# Designing a minibinder against a GNAT acetyltransferase

The target is a GNAT family acetyltransferase from Acaryochloridaceae.

Target sequence: MPIDSSLDSELKVTRTIYADHANDIFLIRQQVFHIEQNIDPELDMDGEDETANHFVAYWQQQPVGIARIRAYGDGTQAKIERVAVLEGFRQQGIGKAITTAALQYAQQQGFATAILYAQSQSASFYEQFGFERRGDPFLQADMLHIAMVKNLAETPRQDSTS

Starting minibinder: MKISEEERKKVIERLEEFIDKIKEMQKNGITDLKSFNEYFQILAKFLSEIFGKKSEVFLYKAYYFLYKAFKKGNTDIKLEDLLAYLAKQ

A model of the two together, with the target as the first chain:
């Protein structure tokens, strides 16, 4: 089911499987990770895409942002990863819409926690969603990262109005 | 992956053009990842227009094959080897 962030028809976030949207996901990853950030594609291509869930944000039907979510650790954690928004579309709430959709999905699926490895300059963005830093910074893809965790298990959801 | 024979012919031609381009880059000493990615982006947009949102893993797998060949400095990249690799997937 696509997730609509209460914006009009200009922005839609769709949860999908890789096979249905592989080209849109690849093109955004290539632009943001491979070209802009100069990340070695072998680090991006880890074999997890075909079994993960993916989010694609569309702005006026153009794909402009992505994220991946998969079961992690002992299966009780949802790992949010590969979050990217095209440069021309940043600072317009798209990253927030994608992160919100991913967290809603993780909670609906019954995961106990959400985890992500944030680039250090992005940690404060995720803190606004209740993620907390864990451990020391570490290098991944030659960039500084920090693990961030959010507890999902104690946040009940109820539909009080329809 | 089902496309028209005309579309299939265009895809083959663009793959050959890209392979020729990366061979030219390698012969001219251009080996940086950024240059490779920028040229591949042009091919990727073309393939995306032909196959739409459901081109499955074709674009991803073609990128992986061509990138590894480019990274190794392989000036003997052949279209038939790429197509054979993709057919195994």

All structures and outcomes here are computed predictions, with no experiment to confirm them.

## Binder helices 2 and 3

The first mutant is N37→A/Y64→L. In binder helix 2, N37 rests against target I35 and hydrogen-bonds through its backbone to target Q30, while Y64 in helix 3 touches target M45. The outcome is a large gain in predicted binding.

A37 sits against target Q30 and I35, L64 meets target P41, E42 and M45, and binder L33 now reaches target H34 and N38. Smaller side chains may let the helices settle closer, though neither substitution can take sole credit. This mutant becomes the running best.

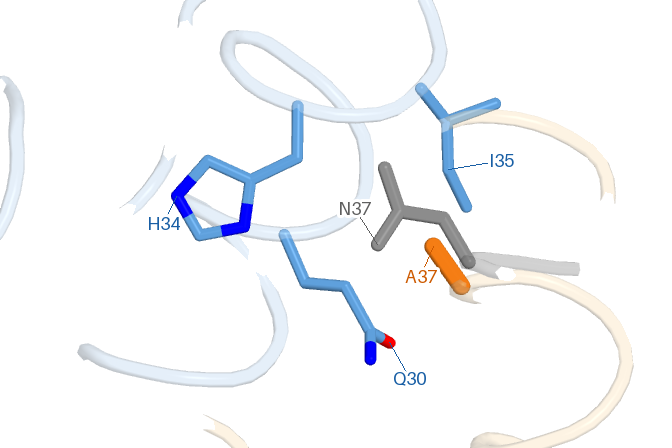
N37→A beside target Q30, H34 and I35, with the old side chain in gray, the new one in orange and target residues in blue. Dashes in these pictures mark polar contacts in a single prediction; the discussion ignores those that don't recur across predictions.

Next is K53→Y/K71→R, at opposite ends of helix 3. K53 grazes target D20, and K71 forms salt bridges with target D40 and E42. In this mutant, predicted binding is diminished. Y53 lies against target D24, and R71 keeps the bridges. Losing a positive charge near acidic residues could be the cost, but the arginine may also contribute. Neither is kept.

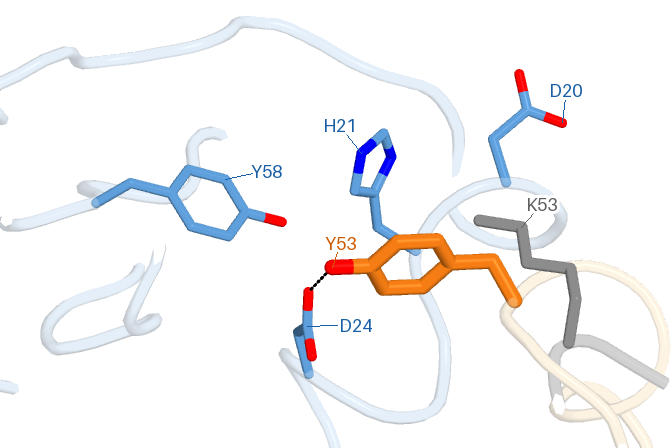
K53→Y with target D20, H21, D24 and Y58.

E56→H replaces a helix 3 glutamate that only brushes target A19. With it in place, modelled binding falls. The histidine contacts target Y18, A19 and A22, but binder Y60 loses its hydrogen bond to target E50, binder L59 leaves target F26, and binder K71 loses its bridge to target E42. Fitting the ring seems to disturb more useful contacts, so E56 stays.

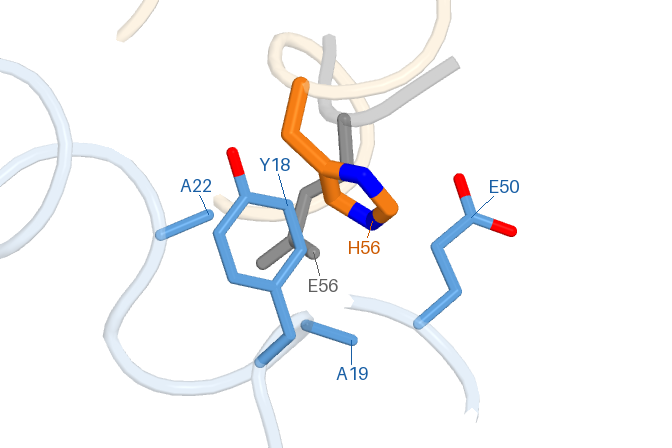
E56→H near target Y18, A19, A22 and E50, with the old binder laid onto the new pose.

## The surface around target F26 and H34

Y60→F removes the hydroxyl from a helix 3 tyrosine that lies against target Y18 and F26 and hydrogen-bonds to target E50. This binder is predicted to hold the target more loosely. F60 keeps the ring contacts and touches target M45, but cannot make the hydrogen bond. That suggests a polar tip is useful here, and the running best keeps Y60.

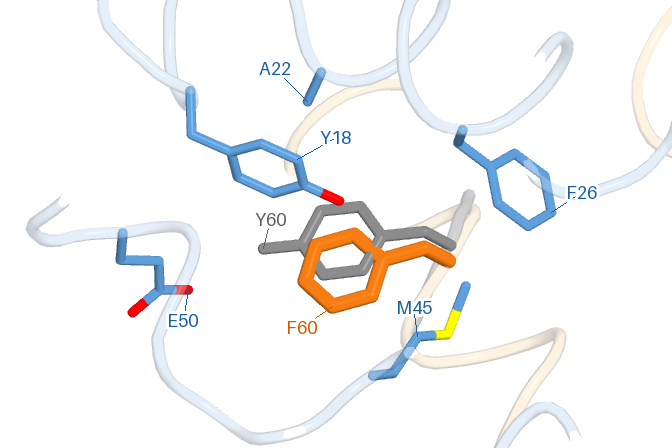
Y60→F among target Y18, A22, F26, M45 and E50.

Y63→F makes the same change one turn along. Y63 nestles among target F26, Q30, H34, P41 and M45, with a hydrogen bond to that histidine. The prediction is a far poorer binder than the running best. F63 retains only target F26 and P41, and binder Q41 loses its hydrogen bond to target Q31. The hydroxyl probably anchors the ring where it can reach the whole patch. Y63 stays.

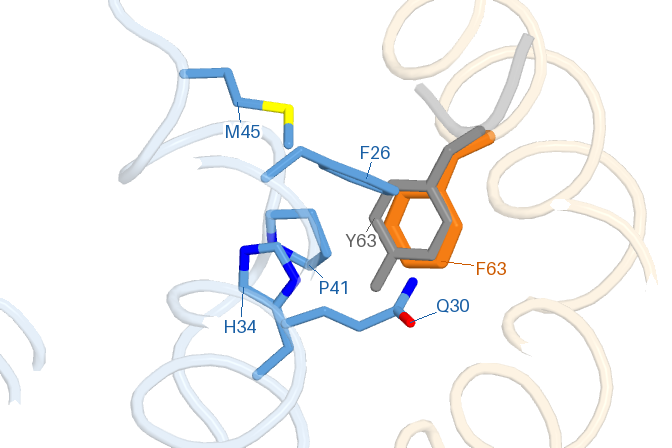
Y63→F among target F26, Q30, H34, P41 and M45.

A37→Y/Y63→L puts a tyrosine on helix 2, where A37 touches target Q30 and I35, and removes the one bonded to target H34. The outcome is a large loss of predicted binding. Y37 takes over the hydrogen bond and L63 touches target F26 and M45, but the binder shifts and its F40 leaves target F26. Apparently, supplying the bond from another helix does not restore the fit. Both substitutions are dropped.

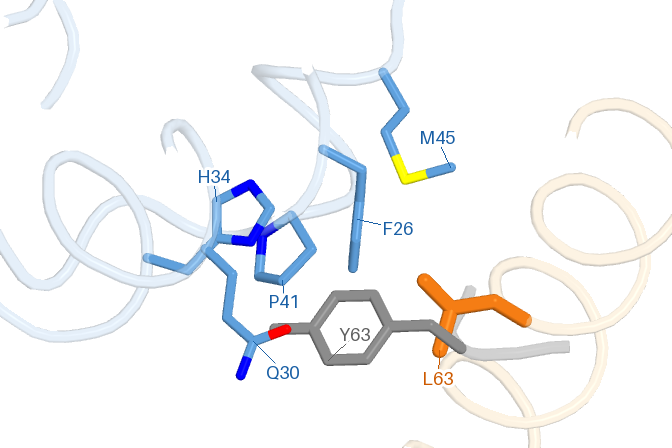
Y63→L with target F26, Q30, H34, P41 and M45.

L33→E changes a helix 2 leucine that leans on target H34, N38 and P41. Predicted binding is sharply diminished, and the mutant is set aside. No reliable bound arrangement emerges, so its contacts cannot be read. Plausibly, glutamate both removes hydrophobic packing and brings a negative charge too near target D40.

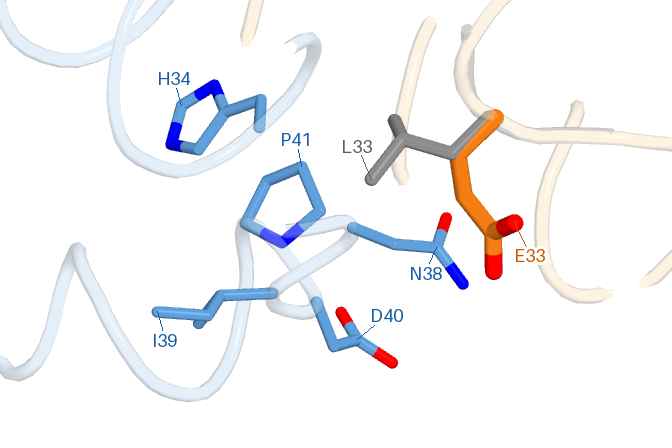
L33→E laid onto the earlier design's pose, near target H34, N38, I39, D40 and P41.

## From target N23 to the acidic loop

V57→K alters a helix 3 residue that has no lasting contact with the target. With lysine in place, predicted binding rises. K57 has no steady partner either, so the contacts do not explain the gain, although added positive charge may suit this acidic surface at a distance. K57 joins the running best.

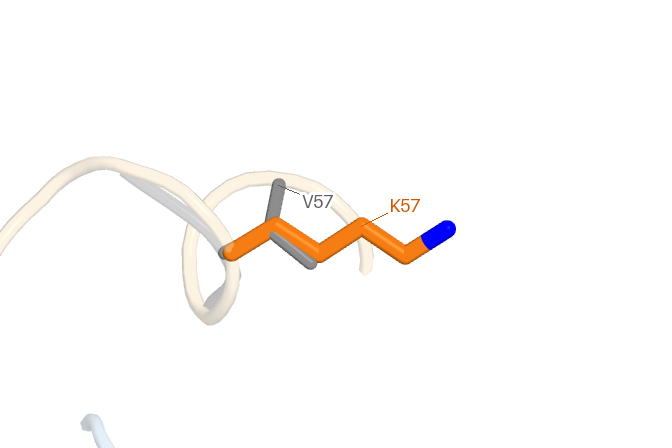
V57→K, with no target residue close enough to be drawn.

S55→D/K71→I changes both ends of helix 3. S55 hydrogen-bonds to target N23, and K71 pairs with D40 and E42 in the target's loop. This mutant is predicted to bind much more loosely. Neither new residue holds a steady contact, and binder Y60 loses its bond to target E50. Lost polar links and a more negative binder could both matter, and the two substitutions cannot be judged separately. Neither is carried forward.

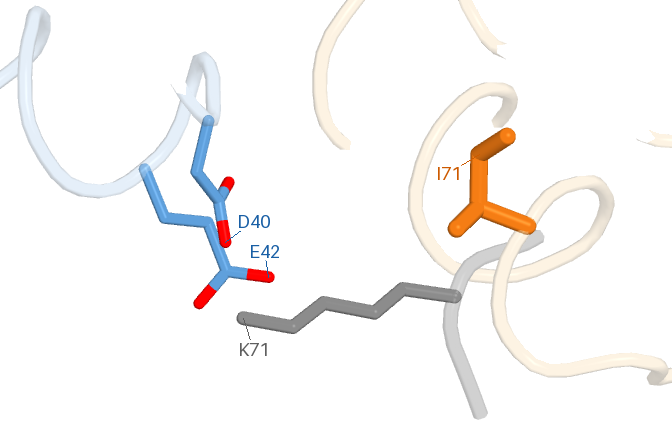
K71→I beside target D40 and E42.

Y63→F/Y67→Q replaces the tyrosine bonded to target H34 along with its helix 3 neighbor, which rests on target P41. The result is expected to be a far poorer binder than the running best, and it cannot be placed on the target with confidence. Since Y63→F alone is already costly, this says little about Q67. Both tyrosines stay.

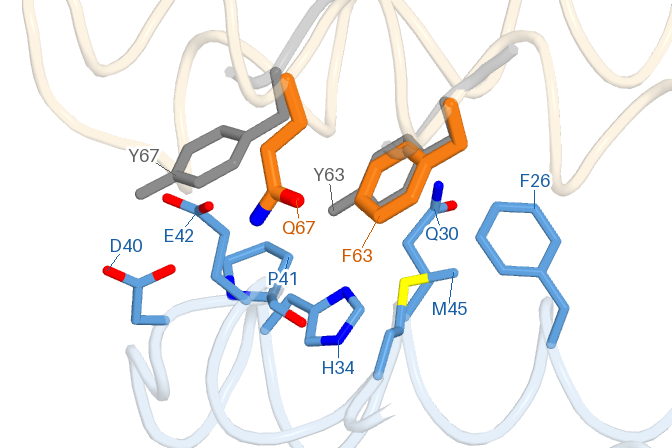
Y63→F/Y67→Q laid onto the earlier design's pose, with target F26, Q30, H34, D40, P41, E42 and M45.

In S48→I/K68→R, the helix 2 serine just skims target N23, while the helix 3 lysine lies against target E42. The outcome is a gain in predicted binding. I48 makes only glancing contact with target N23 and L27, whereas R68 keeps the packing on target E42 and adds a salt bridge. That bridge is a plausible cause, though no mutant isolates it. Both substitutions enter the running best.

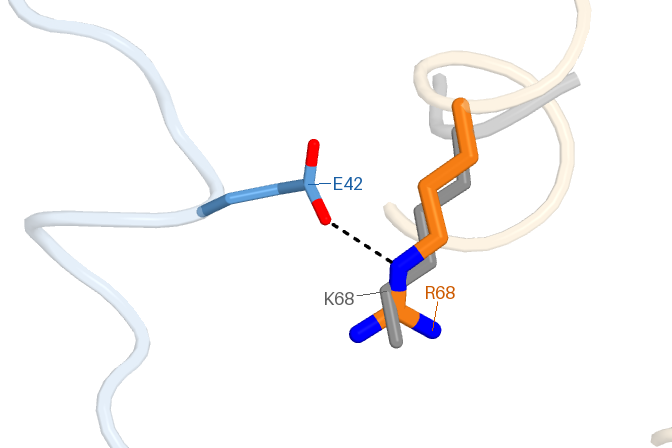
K68→R beside target E42.

## The tyrosine face of helix 3

Y60→R/L64→P changes the middle of the helix. Y60 touches target Y18, F26 and M45 and bonds to target E50, while L64 covers target P41, E42 and M45. Computed binding is greatly diminished. The binder shifts, and neither new residue finds a stable partner. Proline lacks the backbone NH that a helix uses for hydrogen bonding and may distort this one, though arginine could also fit poorly. The pair is discarded.

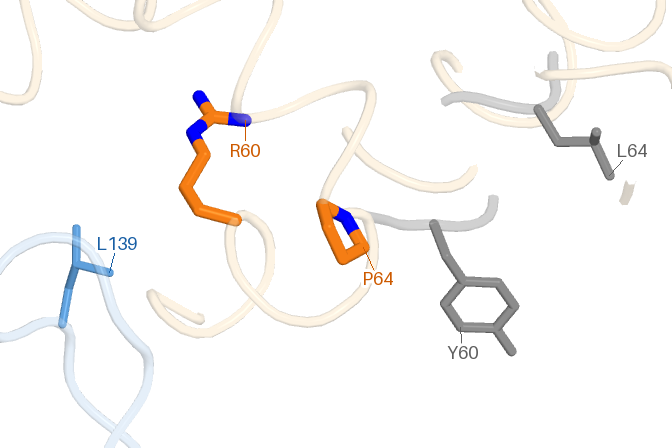
Y60→R/L64→P with target L139, the old binder laid onto the new pose.

Y60→E changes only that tyrosine, with its packing around target F26 and its bond to target E50. With glutamate in place, predicted binding stays about level. E60 still touches target Y18, F26 and M45, and now hydrogen-bonds to target Y18, despite the like charge of target D49 nearby. Binder I48 also settles against target N23 and L27. Taken with Y60→F, this suggests that packing plus a hydrogen bond matters more than an aromatic ring. The running best keeps Y60.

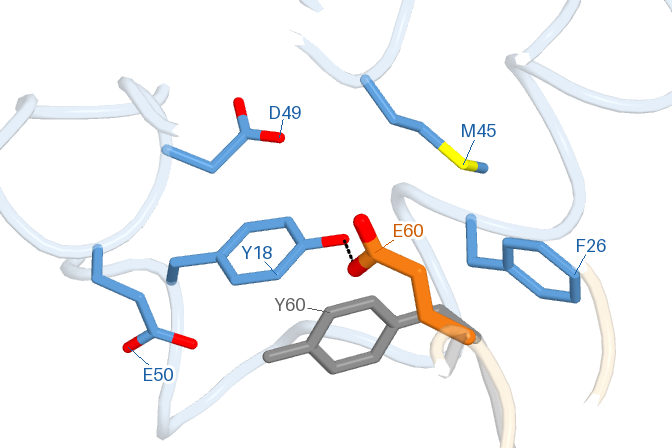
Y60→E among target Y18, F26, M45, D49 and E50.

Y63→V puts a short, branched side chain where tyrosine spans target F26, Q30, H34, P41 and M45. This binder is predicted to hold the target far more loosely. V63 reaches only target F26, and binder Y60 loses its bond to target E50. Valine probably lacks both the reach and the hydroxyl this site favors, and it is not kept.

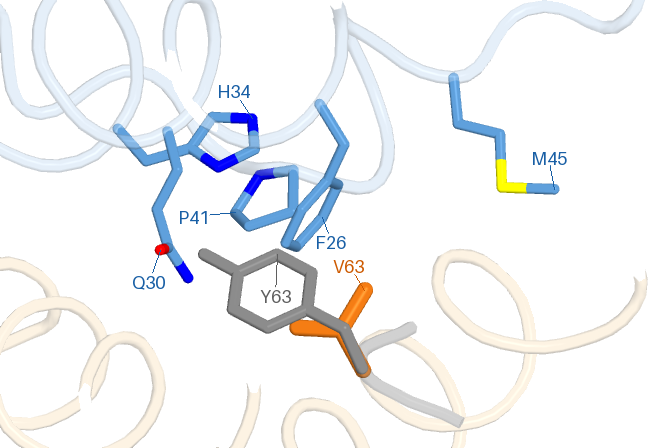
Y63→V among target F26, Q30, H34, P41 and M45.

Y67→A trims a tyrosine that lies along target D40, P41 and E42 and hydrogen-bonds to the aspartate. The prediction is a far poorer binder than the running best. A67 scarcely reaches target P41, and binder L33 loses hold of target H34, N38 and P41. The tyrosine seems to seat both helices against the target's loop, and it stays.

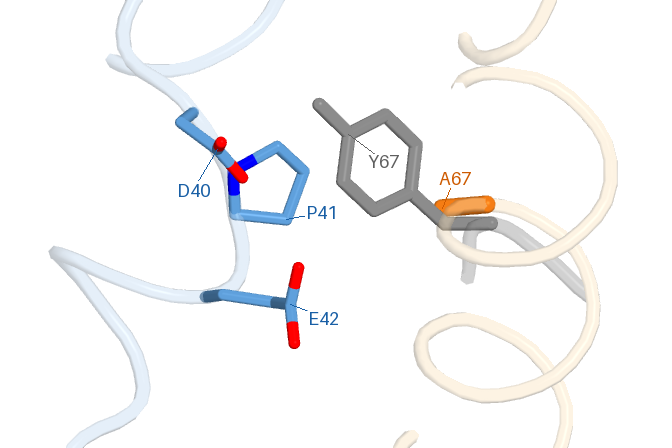
Y67→A beside target D40, P41 and E42.

## What this target wants from a binder

The best design overall carries N37→A/S48→I/V57→K/Y64→L/K68→R. It is predicted to bind far better than the starting design, with a confidently modelled interface.

Final sequence: MKISEEERKKVIERLEEFIDKIKEMQKNGITDLKSFAEYFQILAKFLIEIFGKKSEKFLYKAYLFLYRAFKKGNTDIKLEDLLAYLAKQ

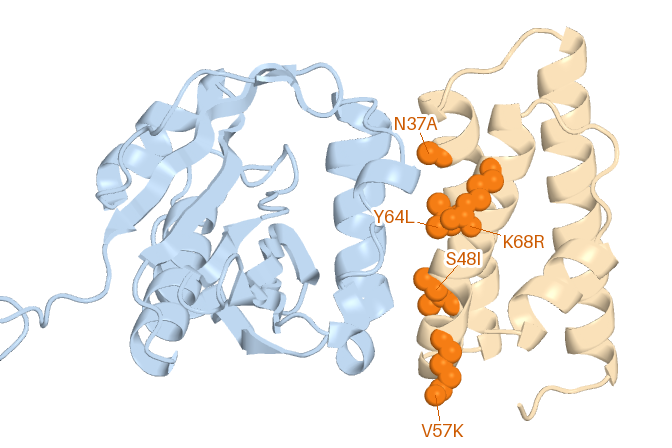
The whole final complex, with the target in pale blue, the binder in pale orange and side chains that differ from the start as orange spheres.

The predictions favor an interface built on binder Y63, Y67 and L33. Position 63 wants tyrosine, with its ring among target F26, P41 and M45 and its hydroxyl at target H34. Position 67 also suits tyrosine, lying along the target's loop, while leucine at 33 packs beside target P41. Binder position 60 is more tolerant, accepting tyrosine or glutamate, both of which pack and hydrogen-bond.

Around that core, the predictions favor alanine at 37 together with leucine at 64, and isoleucine at 48 together with arginine at 68. Positive charge appears helpful, with binder R68 and K71 facing the target's acidic loop and binder K57 farther from the surface.

They disfavor phenylalanine at 60 or 63, small side chains at 63 or 67, glutamate at 33 and histidine at 56. On the less direct evidence of paired substitutions, they also argue against proline within helix 3, and against giving up the polar contacts of binder S55 and K71.